Side-chain changes in a minibinder against the toxin RelE

The target was the addiction module toxin RelE, from bacterial candidate phyla.

Target sequence: MDLIDCGNDLILSDLKRLKKLKSLKEDLKKYFNYHQNQARNGGNLSCQIATNQGFKICKQRVGTSNPKMSPSEGCRLWFVITQDGYYVKCLLYSAKEEKKFPKRKCFDAVYCKLSEFLDR

Starting binder sequence: SEEEVREVEERIERGIKKNKEEMKRGNYEEHRIKALQLKSLRRELRRFPEKVKEILKQVEEIV

In silico complex, binder last:
């Protein structure tokens, strides 16, 4: 399955908040390529955490290169893959911010951003 | 056919509206997810109208 990267438009405020992670935009492109390769080879993505008819919700630990951080130290990216192949980044926060993002808040943010994307 | 596509689009729109109303009455997450599922099918139908019959089947499964 070929994925369509929808870019960063829905996470711009998150990126602004995380501006000290200078390589983050480049790192996210690398993770898109990683997920694209998984999708092309078949099967579920390793980061998939929920499946609904019409879309899949994924949470990826994101390592960074500048400053250098492992996936556990870096960020958490929540994204959706639609049935027709759109890759929609919905929420991004750092491991340091984890207490501010309980699971219910994360799903709410994903649903809000997916709704915004689907209405365009 | 264009008529069949239009009829399914209208059914999807009614379903989205109904689920948004039901969100206000309870079972918020269930109806929120159904509305998102229907919006996703609407987008797919607009891109691939030749899939109208497959999409109608999925719309019916969402209930």
């Amino acid at each position: 399955m070929d994925l369509i990267d929808c870019g960063n438009d829905l996470i711009l405020s998150d990126l602004k908040r995380l501006k000290k992670l200078k390589s983050l935009k480049e790192d996210l492109k690398k993770y898109f390529n990683y997920h694209q390769n998984q999708a092309r080879n078949g099967g579920n993505l390793s980061c998939q955490i929920a499946t609904n008819q019409g879309f899949k919700i994924c949470k990826q630990r994101v390592g960074t290169s500048n400053p250098k951080m492992s996936p556990s130290e870096g960020c958490r990216l929540w994204f959706v893959i639609t049935q027709d192949g759109y890759y929609v980044k919905c929420l991004l926060y750092s491991a340091k911010e984890e207490k501010k993002f309980p699971k219910r808040k994360c799903f709410d943010a994903v649903y809000c951003k997916l709704s915004e994307f689907l209405d365009r | 056919s264009e008529e069949e596509v239009r009829e399914v689009e209208e059914r999807i729109e009614r379903g989205i509206k109904k689920n948004k109303e039901e969100m206000k009455r309870g079972n918020y997450e269930e109806h929120r997810i159904k509305a998102l599922q229907l919006k996703s099918l609407r987008r797919e139908l607009r891109r691939f109208p030749e899939k109208v019959k497959e999409i109608l089947k999925q719309v019916e499964e969402i209930v």

All structures here were computer models, and the effects on binding were predicted from those models rather than measured.

1. The first design, R32P + I33M + Q37F + K39F, scored far below the starting binder and could not be placed reliably on the target. All four changes lay in binder helix 2. Originally, R32 and K39 formed salt bridges with target D108 and D119, I33 lay against target N52 and Y111, and Q37 hydrogen-bonded to the backbone of target Q53. Losing these polar groups could have been costly, as could putting proline in a helix, but the effects were not separable.

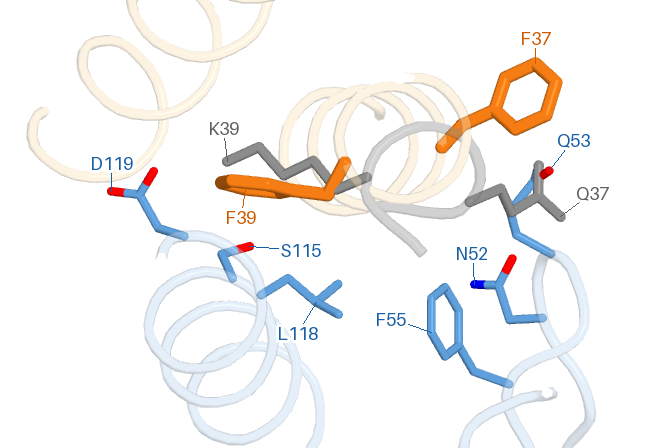
Binder changes K39F and Q37F near target N52, Q53, F55, S115, L118 and D119, with old side chains gray, new ones orange and target residues blue. The close-ups each come from a single predicted structure, whose polar contacts are dashed; the text follows the consensus of the predictions, so the two can differ.

2. With E22A, computed binding went up sharply, and this design became the current lead. Position 22, in binder helix 1, made no lasting contact with the target as either glutamate or alanine, so contacts did not explain the gain. Alanine favors helices and may have steadied the fold.

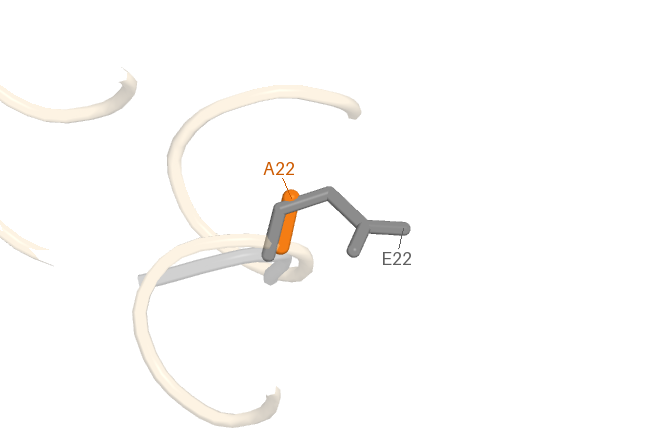
Binder change E22A, with no target residue near enough to draw.

3. R32K + K39I + S40Q + E61F came out far behind the current lead in the prediction, with no dependable bound structure. Lysine kept the charge at position 32, but isoleucine could not reproduce K39's bonds to target S115 and D119. Binder S40 and E61 had hydrogen-bonded to the target's G54 backbone and to Q53, respectively. Lost bonds or crowding by the larger replacements might have been responsible.

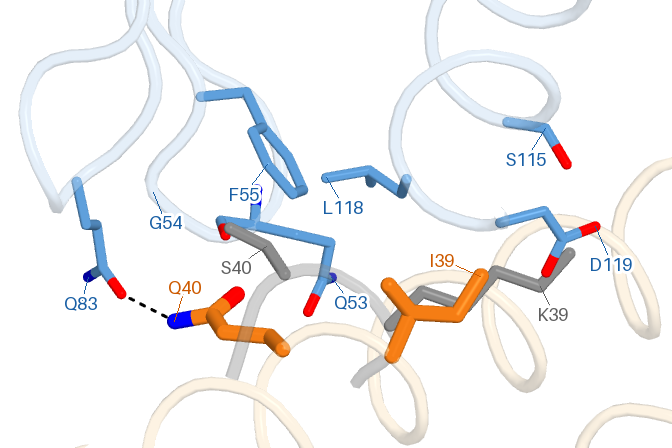
Binder changes K39I and S40Q near target Q53, G54, F55, S115, L118 and D119.

4. Predicted binding was greatly reduced by R32G + E44M + E61T. Glycine gave up R32's salt bridge to target D108 and its contact with Y111, while threonine, in binder helix 3, lost the hydrogen bond to target Q53. Methionine at 44 still touched target D84 but no longer bonded to Q83, and contacts around binder S40 rearranged. R32G was a plausible culprit, since glycine also weakens helices, but it was not tested alone.

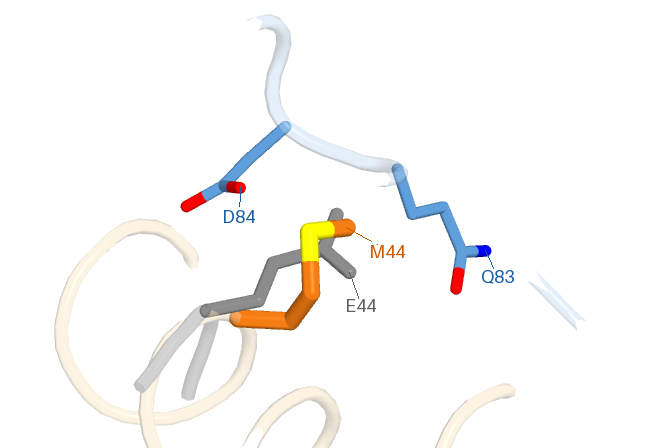
Binder change E44M beside target Q83 and D84.

5. S1M + S40V + R43N + E44M improved predicted binding, and all four changes were carried forward in the new lead. In binder helix 2, V40 gave up serine's hydrogen bond to the target's G54 backbone but stayed against L118, a suitable nonpolar partner. N43 exchanged arginine's contact with target F117 for a hydrogen bond to the L118 backbone. M44 rested against target Q83 and D84, perhaps helpfully removing a negative charge beside that aspartate. Position 1 remained away from the interface. No single change could be credited, but E44M was evidently tolerable in this company.

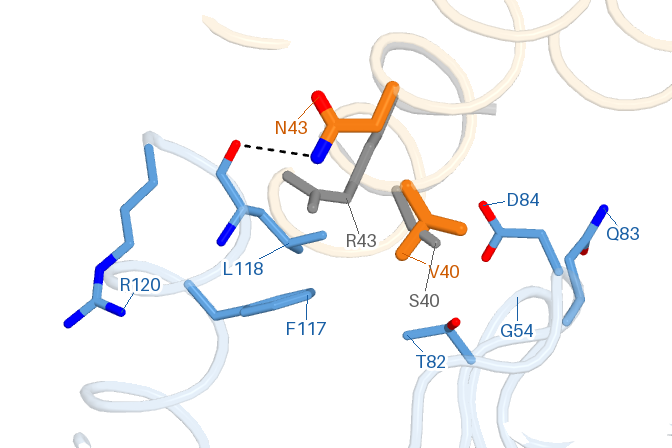
Binder changes S40V and R43N among target G54, T82, Q83, D84, F117, L118 and R120.

6. K51L left predicted binding essentially unchanged, and the current lead was retained. Neither lysine nor leucine at this binder loop position engaged the target, consistent with the small effect of removing the charge.

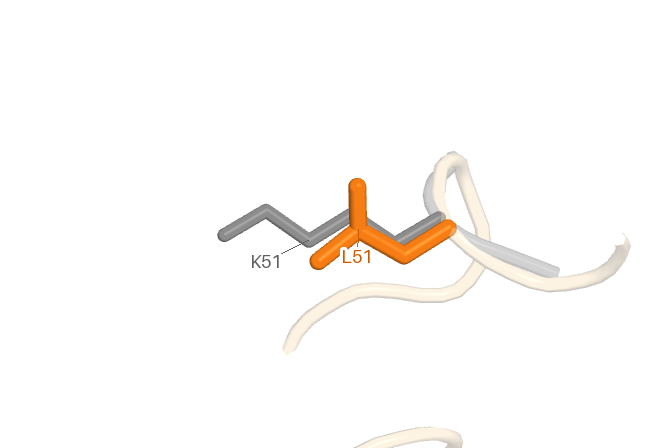
Binder change K51L, with no target residue within drawing range.

7. Computed binding fell steeply with E29V + R42K + E61L + I62H, and the model could not settle on a complex. In the current lead, binder E29 hydrogen-bonded to target Y111, R42 paired with target D119, and E61 and I62 only grazed target Q53. Lysine preserves arginine's charge but has less reach and fewer hydrogen-bonding options, which may have mattered. The loss could not be assigned to any one change.

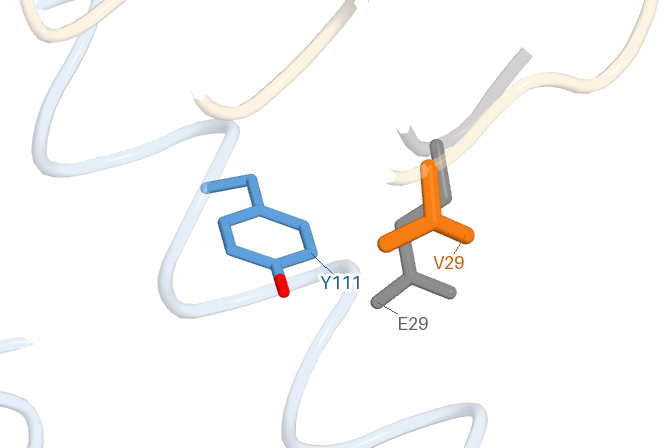
Binder change E29V beside target Y111, with the variant superimposed on the earlier design's pose.

8. The single change I33E was predicted to be very harmful. Isoleucine had nestled against target N52, F55 and Y111. Glutamate instead hydrogen-bonded to target N52 and Q53, while binder E29 lost its hold on Y111 and binder Q37 lost its bond to the Q53 backbone. The new hydrogen bonds apparently could not compensate for replacing a close nonpolar fit against aromatic rings with a charged group.

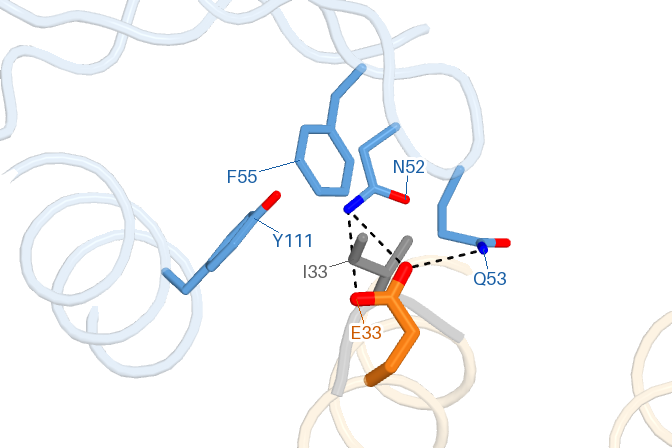
Binder change I33E among target N52, Q53, F55 and Y111.

9. N19A + L56K + Q58E scored well below the current lead. Binder positions 19 and 56 had no persistent target contacts before or after, though a lysine in place of L56 might have disturbed the fold. Q58, in helix 3, had hydrogen-bonded to target Q83 and, through its own backbone, to target Q53; glutamate did neither. Bonds from binder E29, N43 and R47 also disappeared, suggesting that the interface had loosened more widely.

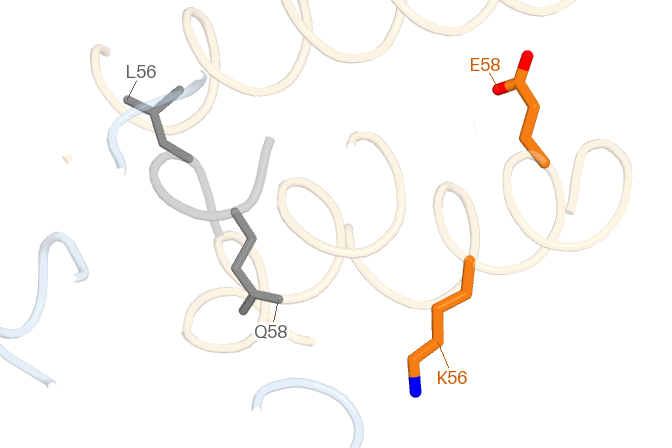
Binder changes Q58E and L56K, with the old binder superimposed on the new pose and no target residue close enough to show.

10. R32W + K39R + V40M sharply reduced predicted binding. Tryptophan lost the salt bridge to target D108, and the binder adopted a different pose, with W32 against target N52, Q53, F55, Y111, L114 and S115. R39 maintained lysine's links to target S115 and D119, but M40 lost valine's contact with target L118. The large ring may have displaced the helix, and its broad contact did not rescue the design.

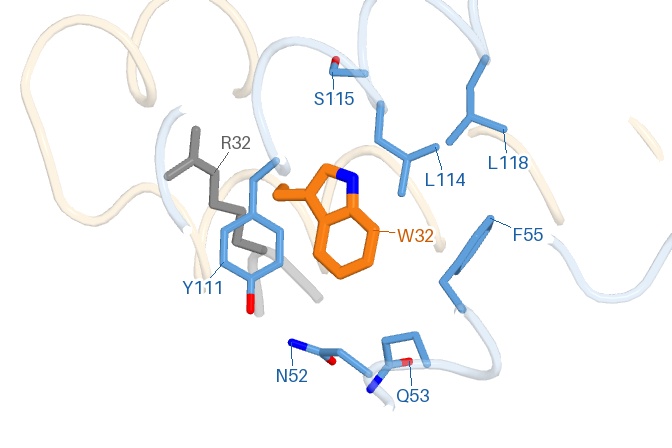
Binder change R32W among target N52, Q53, F55, Y111, L114, S115 and L118.

11. Q58N came out far behind in the prediction. Asparagine has the same amide group as glutamine on a chain one carbon shorter, yet the bonds to target Q83 and Q53 both vanished. Binder N43 and R47 also lost their hydrogen bonds to the target's L118 backbone and Y86, and binder E29 ended up near the like-charged target D108. Together with design 9, this suggested that both the length and the neutral amide of Q58 helped to position the binder.

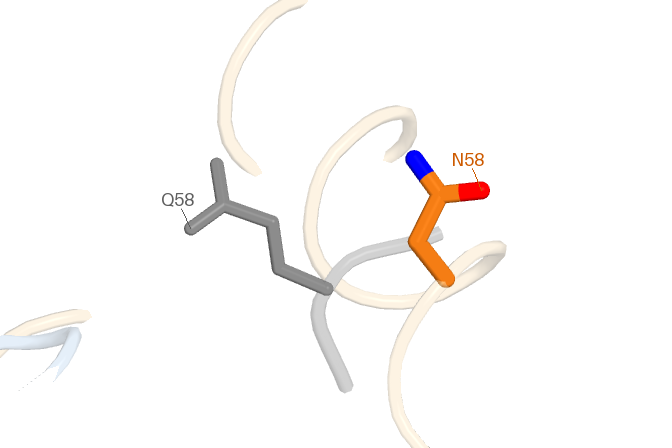
Binder change Q58N, with the old binder overlaid on the new pose and no target residue near enough to draw.

12. With Q37L, computed binding went down heavily, and no reliable docking arrangement emerged. Binder Q37 had rested against target Q53 and F55 while hydrogen-bonding to the Q53 backbone. Leucine is similar in size but branched and unable to form that bond, so the site appeared to need more than nonpolar bulk.

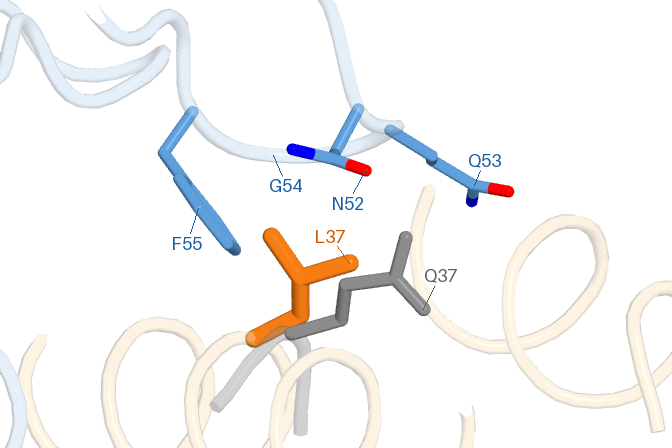
Binder change Q37L near target N52, Q53, G54 and F55, with the variant placed on the earlier design's pose.

13. E29I + R32A + I33L + E61D scored far below the current lead, and its position on the target was uncertain. Binder E29, R32 and I33 had all touched target Y111, whereas E61 had only brushed target Q53. Alanine could not bridge to target D108, and leucine altered the branching at position 33. Reshaping these neighbors together probably spoiled the fit around the tyrosine.

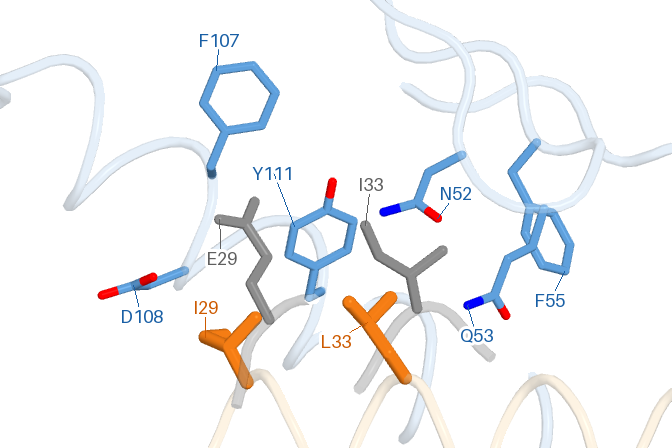
Binder changes I33L and E29I near target N52, Q53, F55, D108 and Y111.

14. V8L + R11L + Y28R was predicted to be helpful, and this design took over as the current lead. Positions 8 and 11 lay in binder helix 1 and position 28 in helix 2, and none held a target contact before or after. The leucines may have stabilized the helical bundle, but the interface offered no direct explanation, and the three contributions remained unresolved.

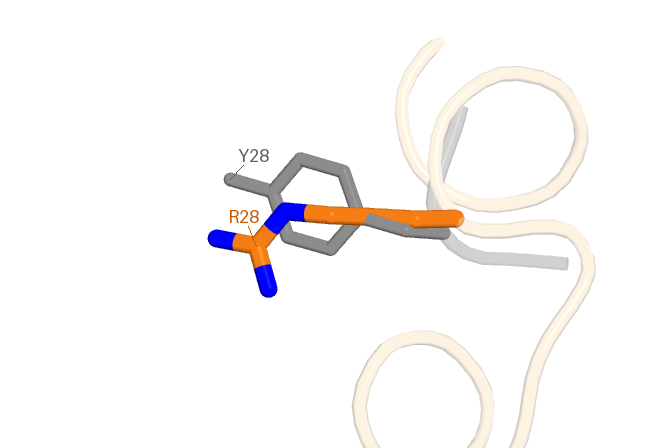
Binder change Y28R, with no target residue close enough to appear.

15. Predicted binding was much reduced by I33F. Phenylalanine touched target N52 and Y111, just as isoleucine did in the current lead, and binder E29 no longer lay against Y111. This modest difference in contacts hardly explained so large a drop. Taken with I33E, the result suggested that the site required isoleucine's compact shape as well as its nonpolar character.

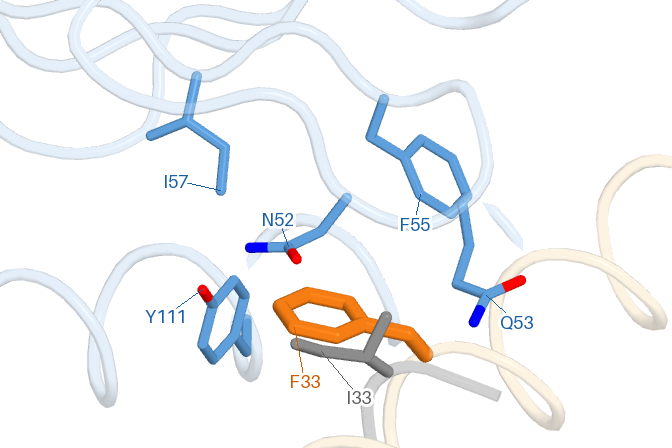
Binder change I33F among target N52, Q53, F55, I57 and Y111.

16. L36Y + Q37T + V40S + L41H fell far behind in the prediction and yielded no trustworthy complex. Binder L36 had sat among target F55, Y111, L114 and S115, where tyrosine may have been too large. In the current lead, Q37 hydrogen-bonded to target N52, V40 touched target T82 and L118, and L41 skimmed target Q83. Threonine might not have reached N52, while serine alone seemed an unlikely cause, having occupied position 40 in earlier leads.

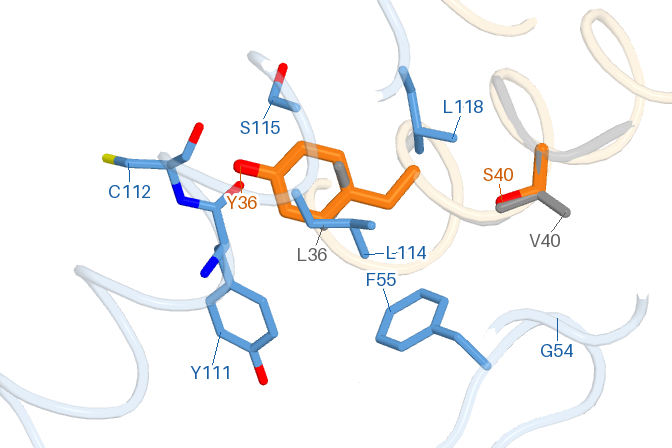
Binder changes L36Y and V40S near target G54, F55, Y111, L114, S115 and L118, with the variant overlaid on the earlier design's pose.

17. Computed binding went down greatly with K39I + M44Y + Q58H, and the binding mode was unresolved. As in design 3, isoleucine lacked the amino group that linked binder K39 to target S115 and D119. Tyrosine put a rigid ring where flexible M44 had met target Q83 and D84, and histidine replaced the glutamine that bonded to Q83. Any of these changes could have contributed.

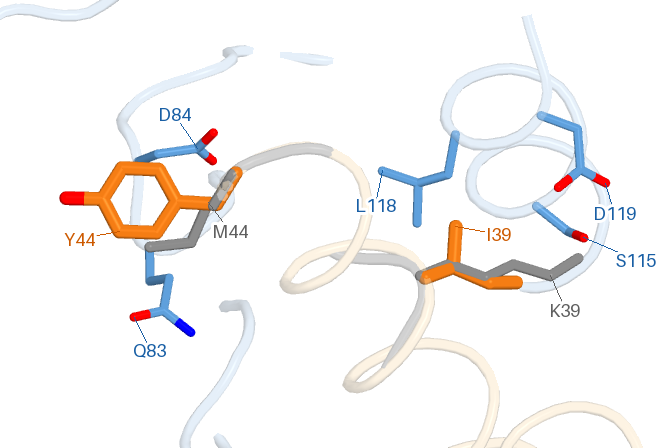
Binder changes M44Y and K39I near target Q83, D84, S115, L118 and D119, with the variant superimposed on the earlier design's pose.

18. E29K was predicted to be harmless but brought no gain, so the current lead stayed. Glutamate had lain against target Y111 and hydrogen-bonded to it, whereas lysine made only glancing contact. That bond therefore appeared dispensable, and its loss was unlikely to explain the earlier declines by itself.

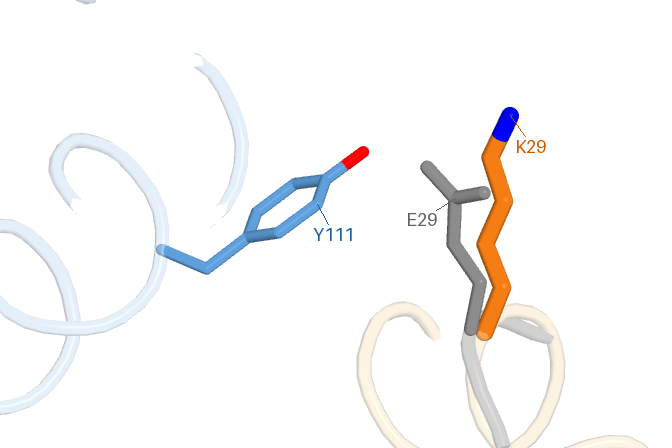
Binder change E29K beside target Y111.

The best design overall was design 14, which carried S1M + V8L + R11L + E22A + Y28R + S40V + R43N + E44M. Its predicted binding was far above that of the starting binder, and its interface was modelled with confidence.

Final binder sequence: MEEEVRELEELIERGIKKNKEAMKRGNREEHRIKALQLKVLRNMLRRFPEKVKEILKQVEEIV

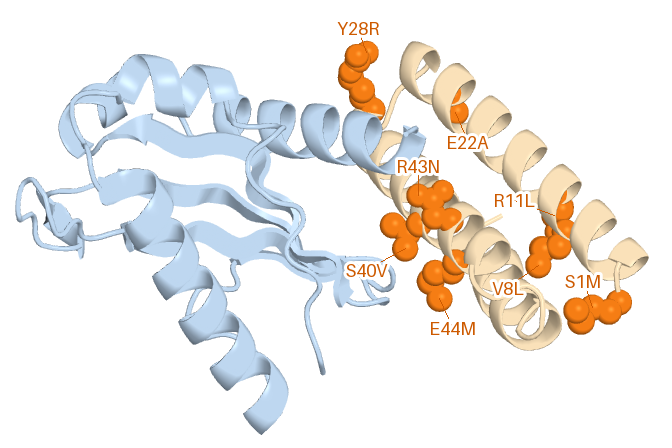
The whole final complex, with the target pale blue, the binder pale orange and side chains that differ from the start as orange spheres.

Against this target, the predictions favored an interface carried by binder helix 2, with compact nonpolar side chains at its center: I33 against target N52 and Y111, L36 against F55, Y111 and L114, and V40 against T82 and L118. They also favored glutamine at binder position 37, bonding to target N52 or the Q53 backbone, and at 58 in helix 3, reaching target Q83. Single changes gave the clearest evidence for I33, Q37 and Q58.

Around this center, the favored design placed positive side chains opposite the target's aspartates: R32 with D108, K39 and R42 with D119, and R47 with D84. These roles were less certain, since R32, K39 and R42 were changed only in combinations and R47 was never varied. Binder N43 and M44 suited the target's L118 backbone and Q83–D84 loop, although they arrived together with V40. Positions 29 and 51 tolerated substitution, and gains also came from changes away from the interface, notably E22A.

The predictions argued against a negative charge or an aromatic ring at binder position 33, leucine at 37 and a shorter amide at 58. More tentatively, they disfavored bulky rings at 32 and 36 and the loss of the positive charges facing the target's aspartates.